The starting design is an 84-residue helical minibinder set against a eukaryotic peptide-methionine (S)-S-oxide reductase. Its third helix makes most of the contacts, with support from the first two.

Target sequence: MDSSSASSIAQGPDDDIPAPGQEFAQFGAGCFWGVELAYQRLPGVTKTEVGYTQGLLHNPTYNDVCTGTTNHSEVVRVQYDPKECSFDSLLDVFWARHDPTTLNRQGNDVGTQYRSGIYYYTPEQEKAARDSLEKQQKVLNRKIVTEILPAKKFYRAEEYHQQYLAKGGRFGFKQSTEKGCNDPIRCYG

Starting binder: NAIEMRILMYKAKLYIFEYKDKFEDKEKLFNYLKDNKKELGLSKITDNQIEHFIVEVDPEYKGMSKEEVKKDLQKKIEELKKLL

The two are predicted to dock like this:
Amino acid sequence: MDSSSASSIAQGPDDDIPAPGQEFAQFGAGCFWGVELAYQRLPGVTKTEVGYTQGLLHNPTYNDVCTGTTNHSEVVRVQYDPKECSFDSLLDVFWARHDPTTLNRQGNDVGTQYRSGIYYYTPEQEKAARDSLEKQQKVLNRKIVTEILPAKKFYRAEEYHQQYLAKGGRFGFKQSTEKGCNDPIRCYG
Amino acid sequence: NAIEMRILMYKAKLYIFEYKDKFEDKEKLFNYLKDNKKELGLSKITDNQIEHFIVEVDPEYKGMSKEEVKKDLQKKIEELKKLL
Repeated sequence: MDSSSASSIAQGPDDDIPAPGQEFAQFGAGCFWGVELAYQRLPGVTKTEVGYTQGLLHNPTYNDVCTGTTNHSEVVRVQYDPKECSFDSLLDVFWARHDPTTLNRQGNDVGTQYRSGIYYYTPEQEKAARDSLEKQQKVLNRKIVTEILPAKKFYRAEEYHQQYLAKGGRFGFKQSTEKGCNDPIRCYG
Repeated sequence: NAIEMRILMYKAKLYIFEYKDKFEDKEKLFNYLKDNKKELGLSKITDNQIEHFIVEVDPEYKGMSKEEVKKDLQKKIEELKKLL
């Protein structure tokens, strides 16, 4: 497969189908380990997966993404039951969880893979995302740099990245995925 | 550039394998690597990436001896250096 065909595949839509009656959303907000745990704790979220999206490379590995040359973002793909959890509730978690004003960076994590992004699956999600950005901008002194783009093919990250903090992370202490848990999320000690 | 970053990632993994038996646990290994990035030539590797590499190498190199892994990583580094 030549690079032109591979980037077409990577830039195509997310063709995966959520469980019946449920919806997908994708969010990039820095290192995906902490972002995933935050969504695991949200009532109505039924599945989370960490992965890579928006870039040019088909079937990237974590090492490929770390080069900073693929344009892939680290993201969490969230499956949610819209009867229990609104997309606006997902956006509340998104805005509360990270700094959306630092271009291609989240704290000490520098690179395009750590950029802030909302990747929508429907026109309704797009409108909600853009409205929420306007509201969030009113409470922040710096310009929000979050990108809002259609969801693209989602590349599930390696299994050892999935639910990393819930499985104990670096310290071996499992962080709770109980719905509604508001314990601090500890990503880097 | 991408070649330089790949070389650095392989160097980080090489140090992980070299030092993994010198520390009680992965936390102490992580802190050593994090605190010594400049001396090890890994300044462009983030703390987050160091942690990812520490957890990644166990499944990635399962079934290989320490010597086999080091030889493979050194070969990959030398091959990439030829492209600079």

Helix 3 lies against the target's aromatic F32, W33, Y62, Y160 and Y164. Helix 1 follows the target from N63 to T69, and helix 2 meets its loop residues R170 and F171. Every structure and outcome here is a computed prediction, and none has been measured in a laboratory. Each variant is built on the best design so far, called the template.

What does F53N do in helix 3? The modelled interaction gets weaker. F53 rests against target Y62, and a small polar amide is probably a poor replacement for that ring. The variant cannot be placed reliably, so its new contacts are unknown, and F53 stays.

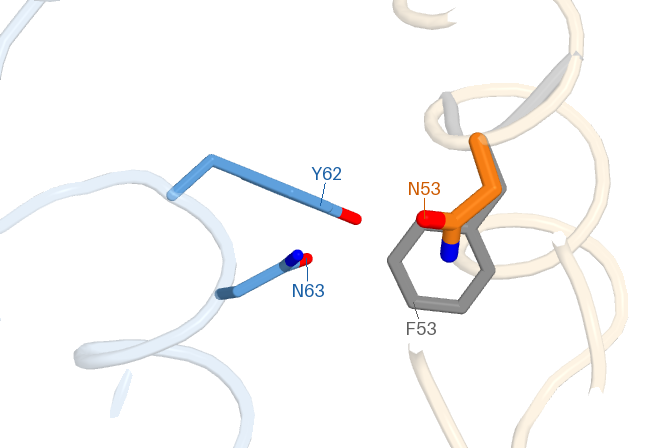
F53N beside target Y62 and N63, with the old side chain gray, the new one orange and target residues blue. The close-ups each come from a single predicted structure, whose polar contacts are dashed; the description keeps to bonds found in a majority of the models.

How do F30D and V55A fare together? They score below the template and are dropped. F30, in helix 2, lies against target R170, and V55, in helix 3, against Y164. Both substitutions remove nonpolar surface, which may explain the loss, but the variant's placement is uncertain and neither can be singled out.

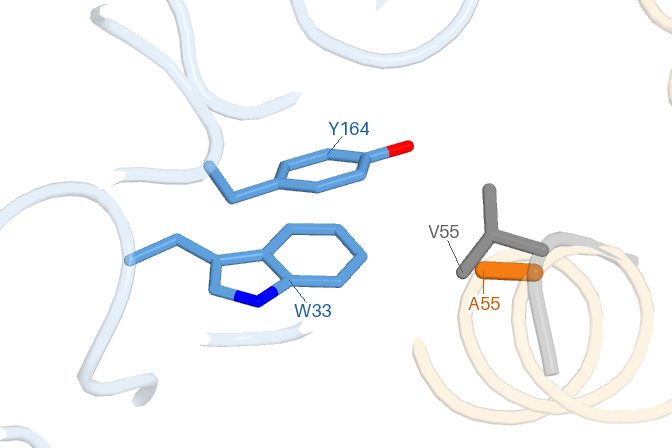
V55A with target W33 and Y164.

What about A2H with Q49Y? The predicted interaction weakens, so the template stands. A2, in helix 1, touches target T69, while Q49, in helix 3, touches C66. Larger rings might crowd either site, although there is no trustworthy pose in which to check.

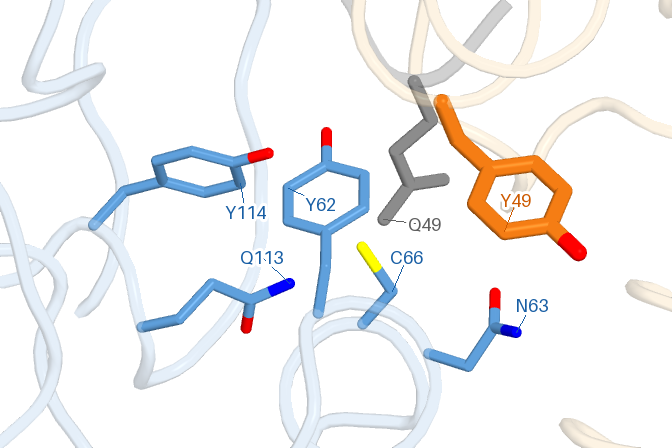
Q49Y with target Y62, N63, C66, Q113 and Y114.

What follows from M9I and N48H? The modelled interaction gets stronger, and this variant becomes the template. In helix 1, I9 keeps methionine's contacts with target N63 and C66. In helix 3, H48 still sits against target C31, D109 and Y188, and now reaches C187. It keeps the hydrogen bond to Y188 and trades the one to Y114 for one to D109. Nearby, binder T46 gains a hydrogen bond to D109, and binder Q49 gains one to Y114. This richer network is a plausible cause, though I9 may also contribute.

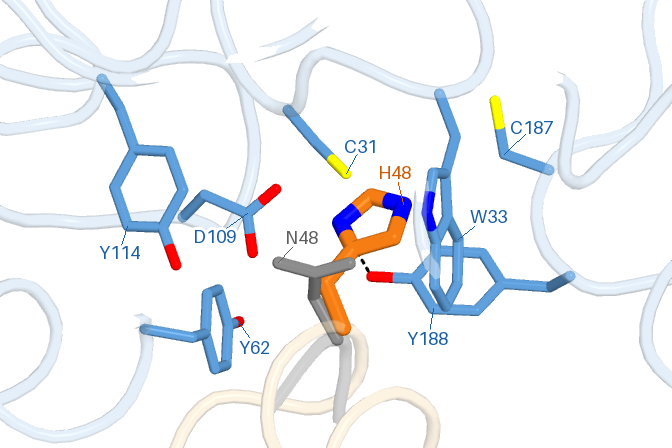
N48H among target C31, D109, Y114, C187 and Y188.

And if that position changes again, with H48Q? The variant scores below the template. Glutamine touches target C31 and Y188 and hydrogen-bonds to Y114, but gives up histidine's contact with C187 and its bonds to D109 and Y188. Binder T46 also loses its bond to D109. The ring appears to engage these target loops better than the amide does, and H48 stays.

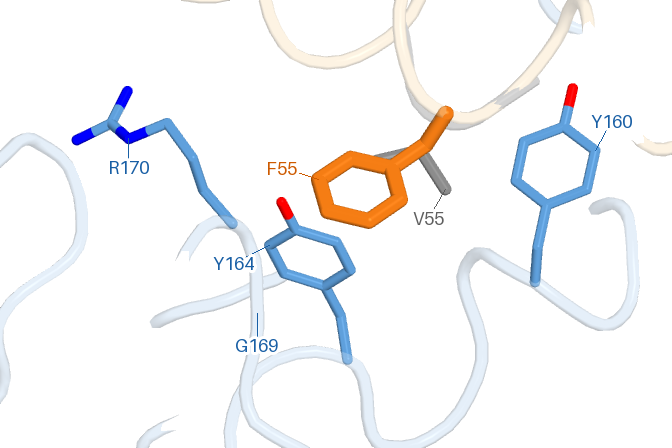
V55F with target Y160, Y164, G169 and R170.

The substitution H48Q belongs just after another variant of the same template: what do M5Q, K26Y and V55F do together? They score far below it and are discarded. M5, in helix 1, rests on target T67, K26, in helix 2, has no steady partner, and V55 fits against target Y160 and Y164. Phenylalanine may be too bulky there, but three simultaneous changes and no reliable pose leave the cause open. The template therefore keeps M5, K26 and V55 along with H48.

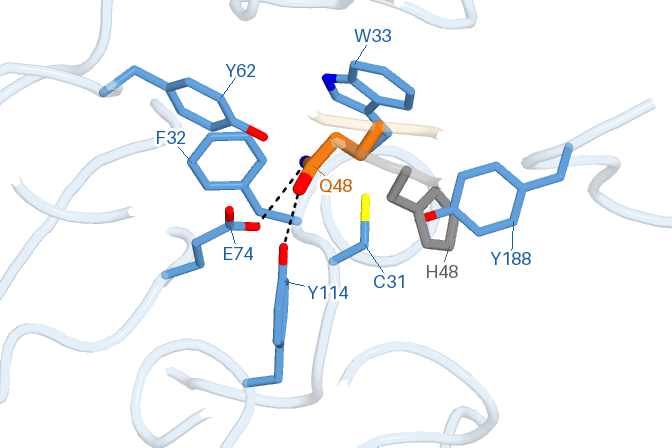
H48Q with target C31, Y114 and Y188.

Does D25N, in a binder loop, change anything? The modelled interaction holds about level. Neither side chain has a lasting contact with the target, so removing the charge seems to matter little. The template keeps D25.

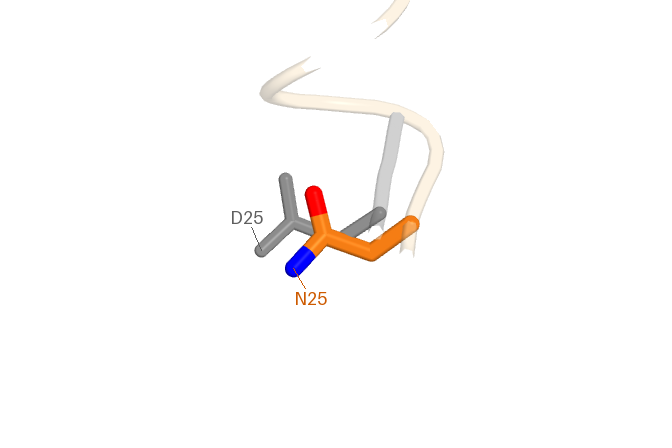
D25N, with no target residue near enough to draw.

How does R6Y in helix 1 compare? It scores above the template and is carried forward. Arginine forms a salt bridge with target D64 and leans on T67. Tyrosine touches both, hydrogen-bonds to D64 and also reaches N63. A broad ring with a polar tip may suit this helical surface better than a flexible charged chain. Elsewhere, binder H52 gains a hydrogen bond to target Y62, and binder H48 loses its bond to Y188.

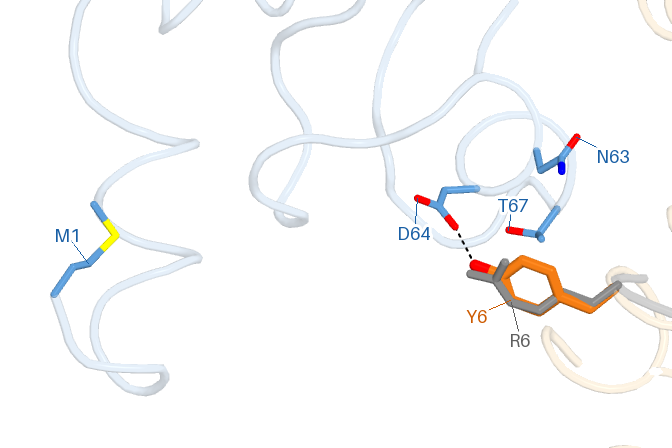
R6Y with target N63, D64 and T67.

What happens with E56Q in helix 3? The predicted interaction strengthens, and Q56 joins the template. Glutamate sits close to target E158, another negative charge. Glutamine keeps the packing and hydrogen bond with target Y160 and adds a bond to N63, while binder F30 and D47 come against target Y188. Relief from repulsion, with hydrogen bonding preserved, is a likely explanation.

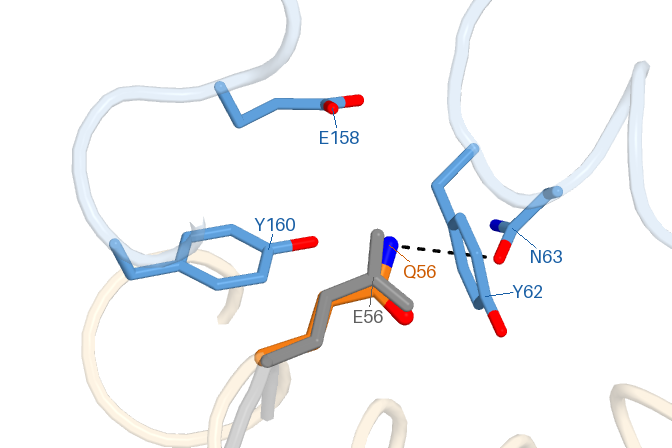
E56Q with target Y62, N63, E158 and Y160.

Where do F30Y and Q49M leave the design? About where it was, so neither is adopted. Y30 keeps target R170 but loses Y188, and M49 keeps target C66 but loses the hydrogen bond to Y114. Binder T46 and D47 also let go of target D109 and Y188, respectively. The contacts do not explain why these losses cost so little.

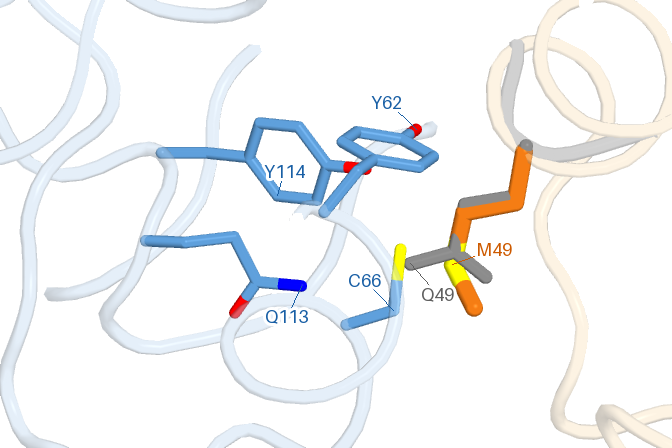
Q49M with target Y62, C66, Q113 and Y114.

What is the effect of H52E in helix 3? The modelled interaction gets far weaker, and H52 stays. Histidine nestles among target F32, W33, Y62 and H161, hydrogen-bonding to H161. Glutamate keeps all of this except F32, and binder Y6 gains a bond to the backbone of target D64. So large a drop probably reflects the cost of burying a negative charge in an aromatic pocket.

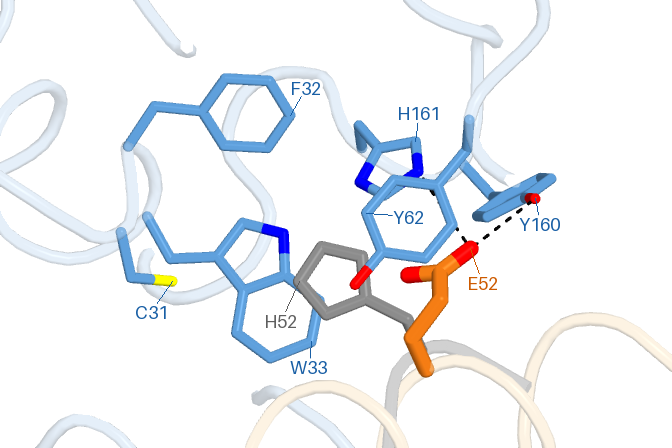
H52E among target F32, W33, Y62 and H161.

How does the pair Y6A and E51L perform? It falls far below the template and is set aside. Alanine loses tyrosine's contacts with target D64 and T67, and binder I9 slips off target N63. In helix 3, leucine still touches target W33 and R170, but lacks glutamate's salt bridge to R170 and its packing and hydrogen bond with Y164. Losses at either site, or both, could be responsible.

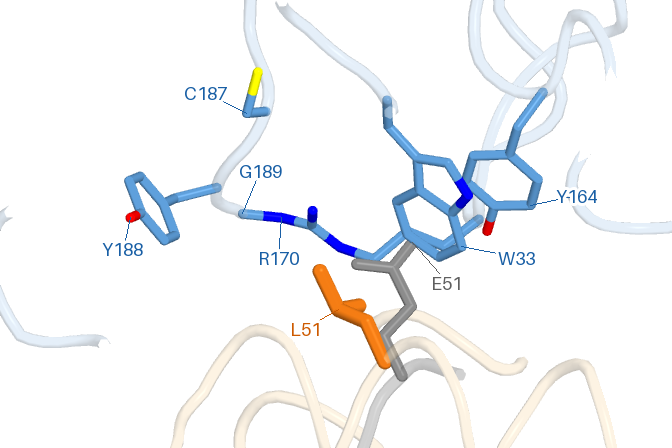
E51L with target W33, Y164 and R170.

Does P59A in helix 3 make a difference? The prediction is essentially unchanged, and P59 remains. Proline only grazes target Y160, and alanine rests against the same ring, so either small side chain seems adequate.

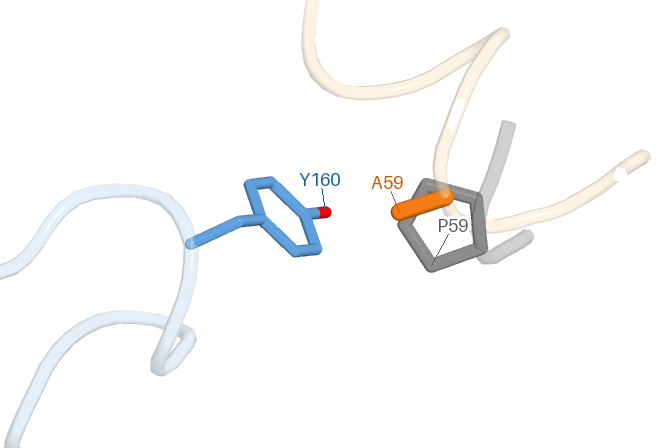
P59A beside target Y160.

What comes of K13M, D25N and N36R? The variant scores above the template, and all three substitutions are kept. In helix 1, lysine's hydrogen bond to target N63 gives way to a glancing methionine contact. Position 25 and position 36, in helix 2, have no steady target contact before or after, and binder F30 and D47 lose touch with target Y188. These contacts do not account for the gain. D25N alone was neutral on an earlier template, which hints at the other two or at the combination.

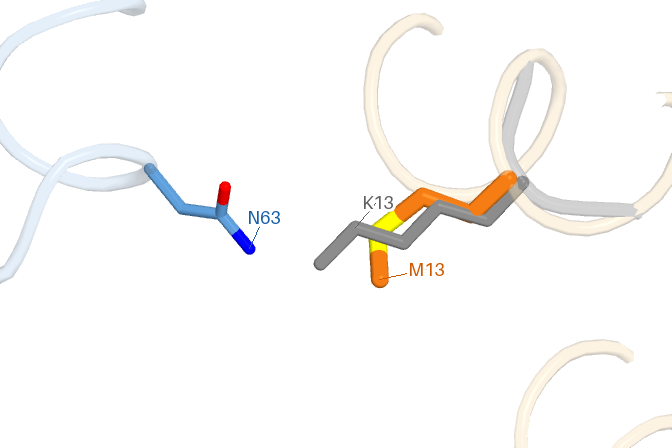
K13M beside target N63.

What does I3T bring to helix 1? The modelled interaction stays about the same, so I3 is retained. Neither residue makes a steady target contact, which fits the lack of effect.

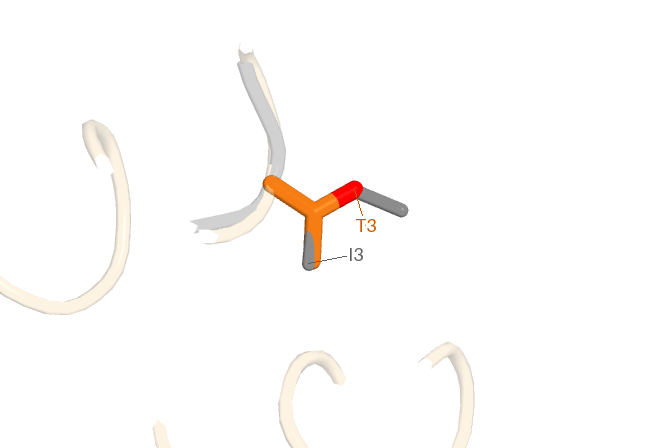
I3T, with no target residue near enough to draw.

The best design overall carries R6Y, M9I, K13M, D25N, N36R, N48H and E56Q. It scores far above the start, and its interface is predicted with confidence.

Final binder: NAIEMYILIYKAMLYIFEYKDKFENKEKLFNYLKDRKKELGLSKITDHQIEHFIVQVDPEYKGMSKEEVKKDLQKKIEELKKLL

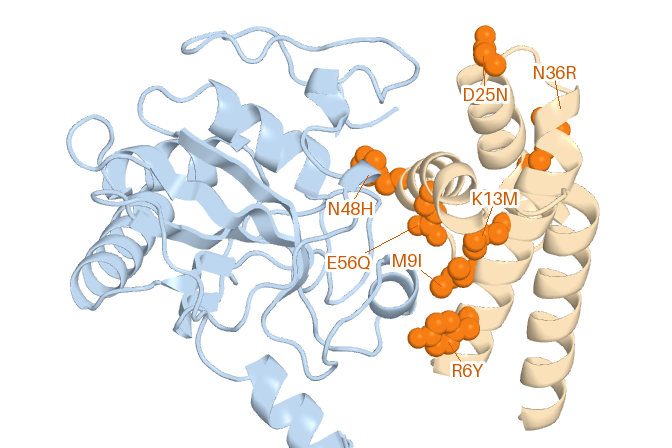
The final complex, with the target pale blue, the binder pale orange and side chains that differ from the start as orange spheres.

The predictions favor a binder anchored by helix 3. Histidine suits position 48, against target D109 and C187, and position 52, in the aromatic pocket. Phenylalanine at 53 covers target Y62, and neutral glutamine at 56 suits the neighborhood of target E158. Glutamate at 51, paired with target R170 and Y164, and valine at 55 also look worth keeping, although both were changed only alongside other positions. On helix 1, tyrosine at 6 is preferred over arginine against target D64 and T67. Positions 3, 25 and 59 tolerate the substitutions tried. The predictions argue against an acid at 52 or 56, and against replacing the ring at 48 or 53 with an amide.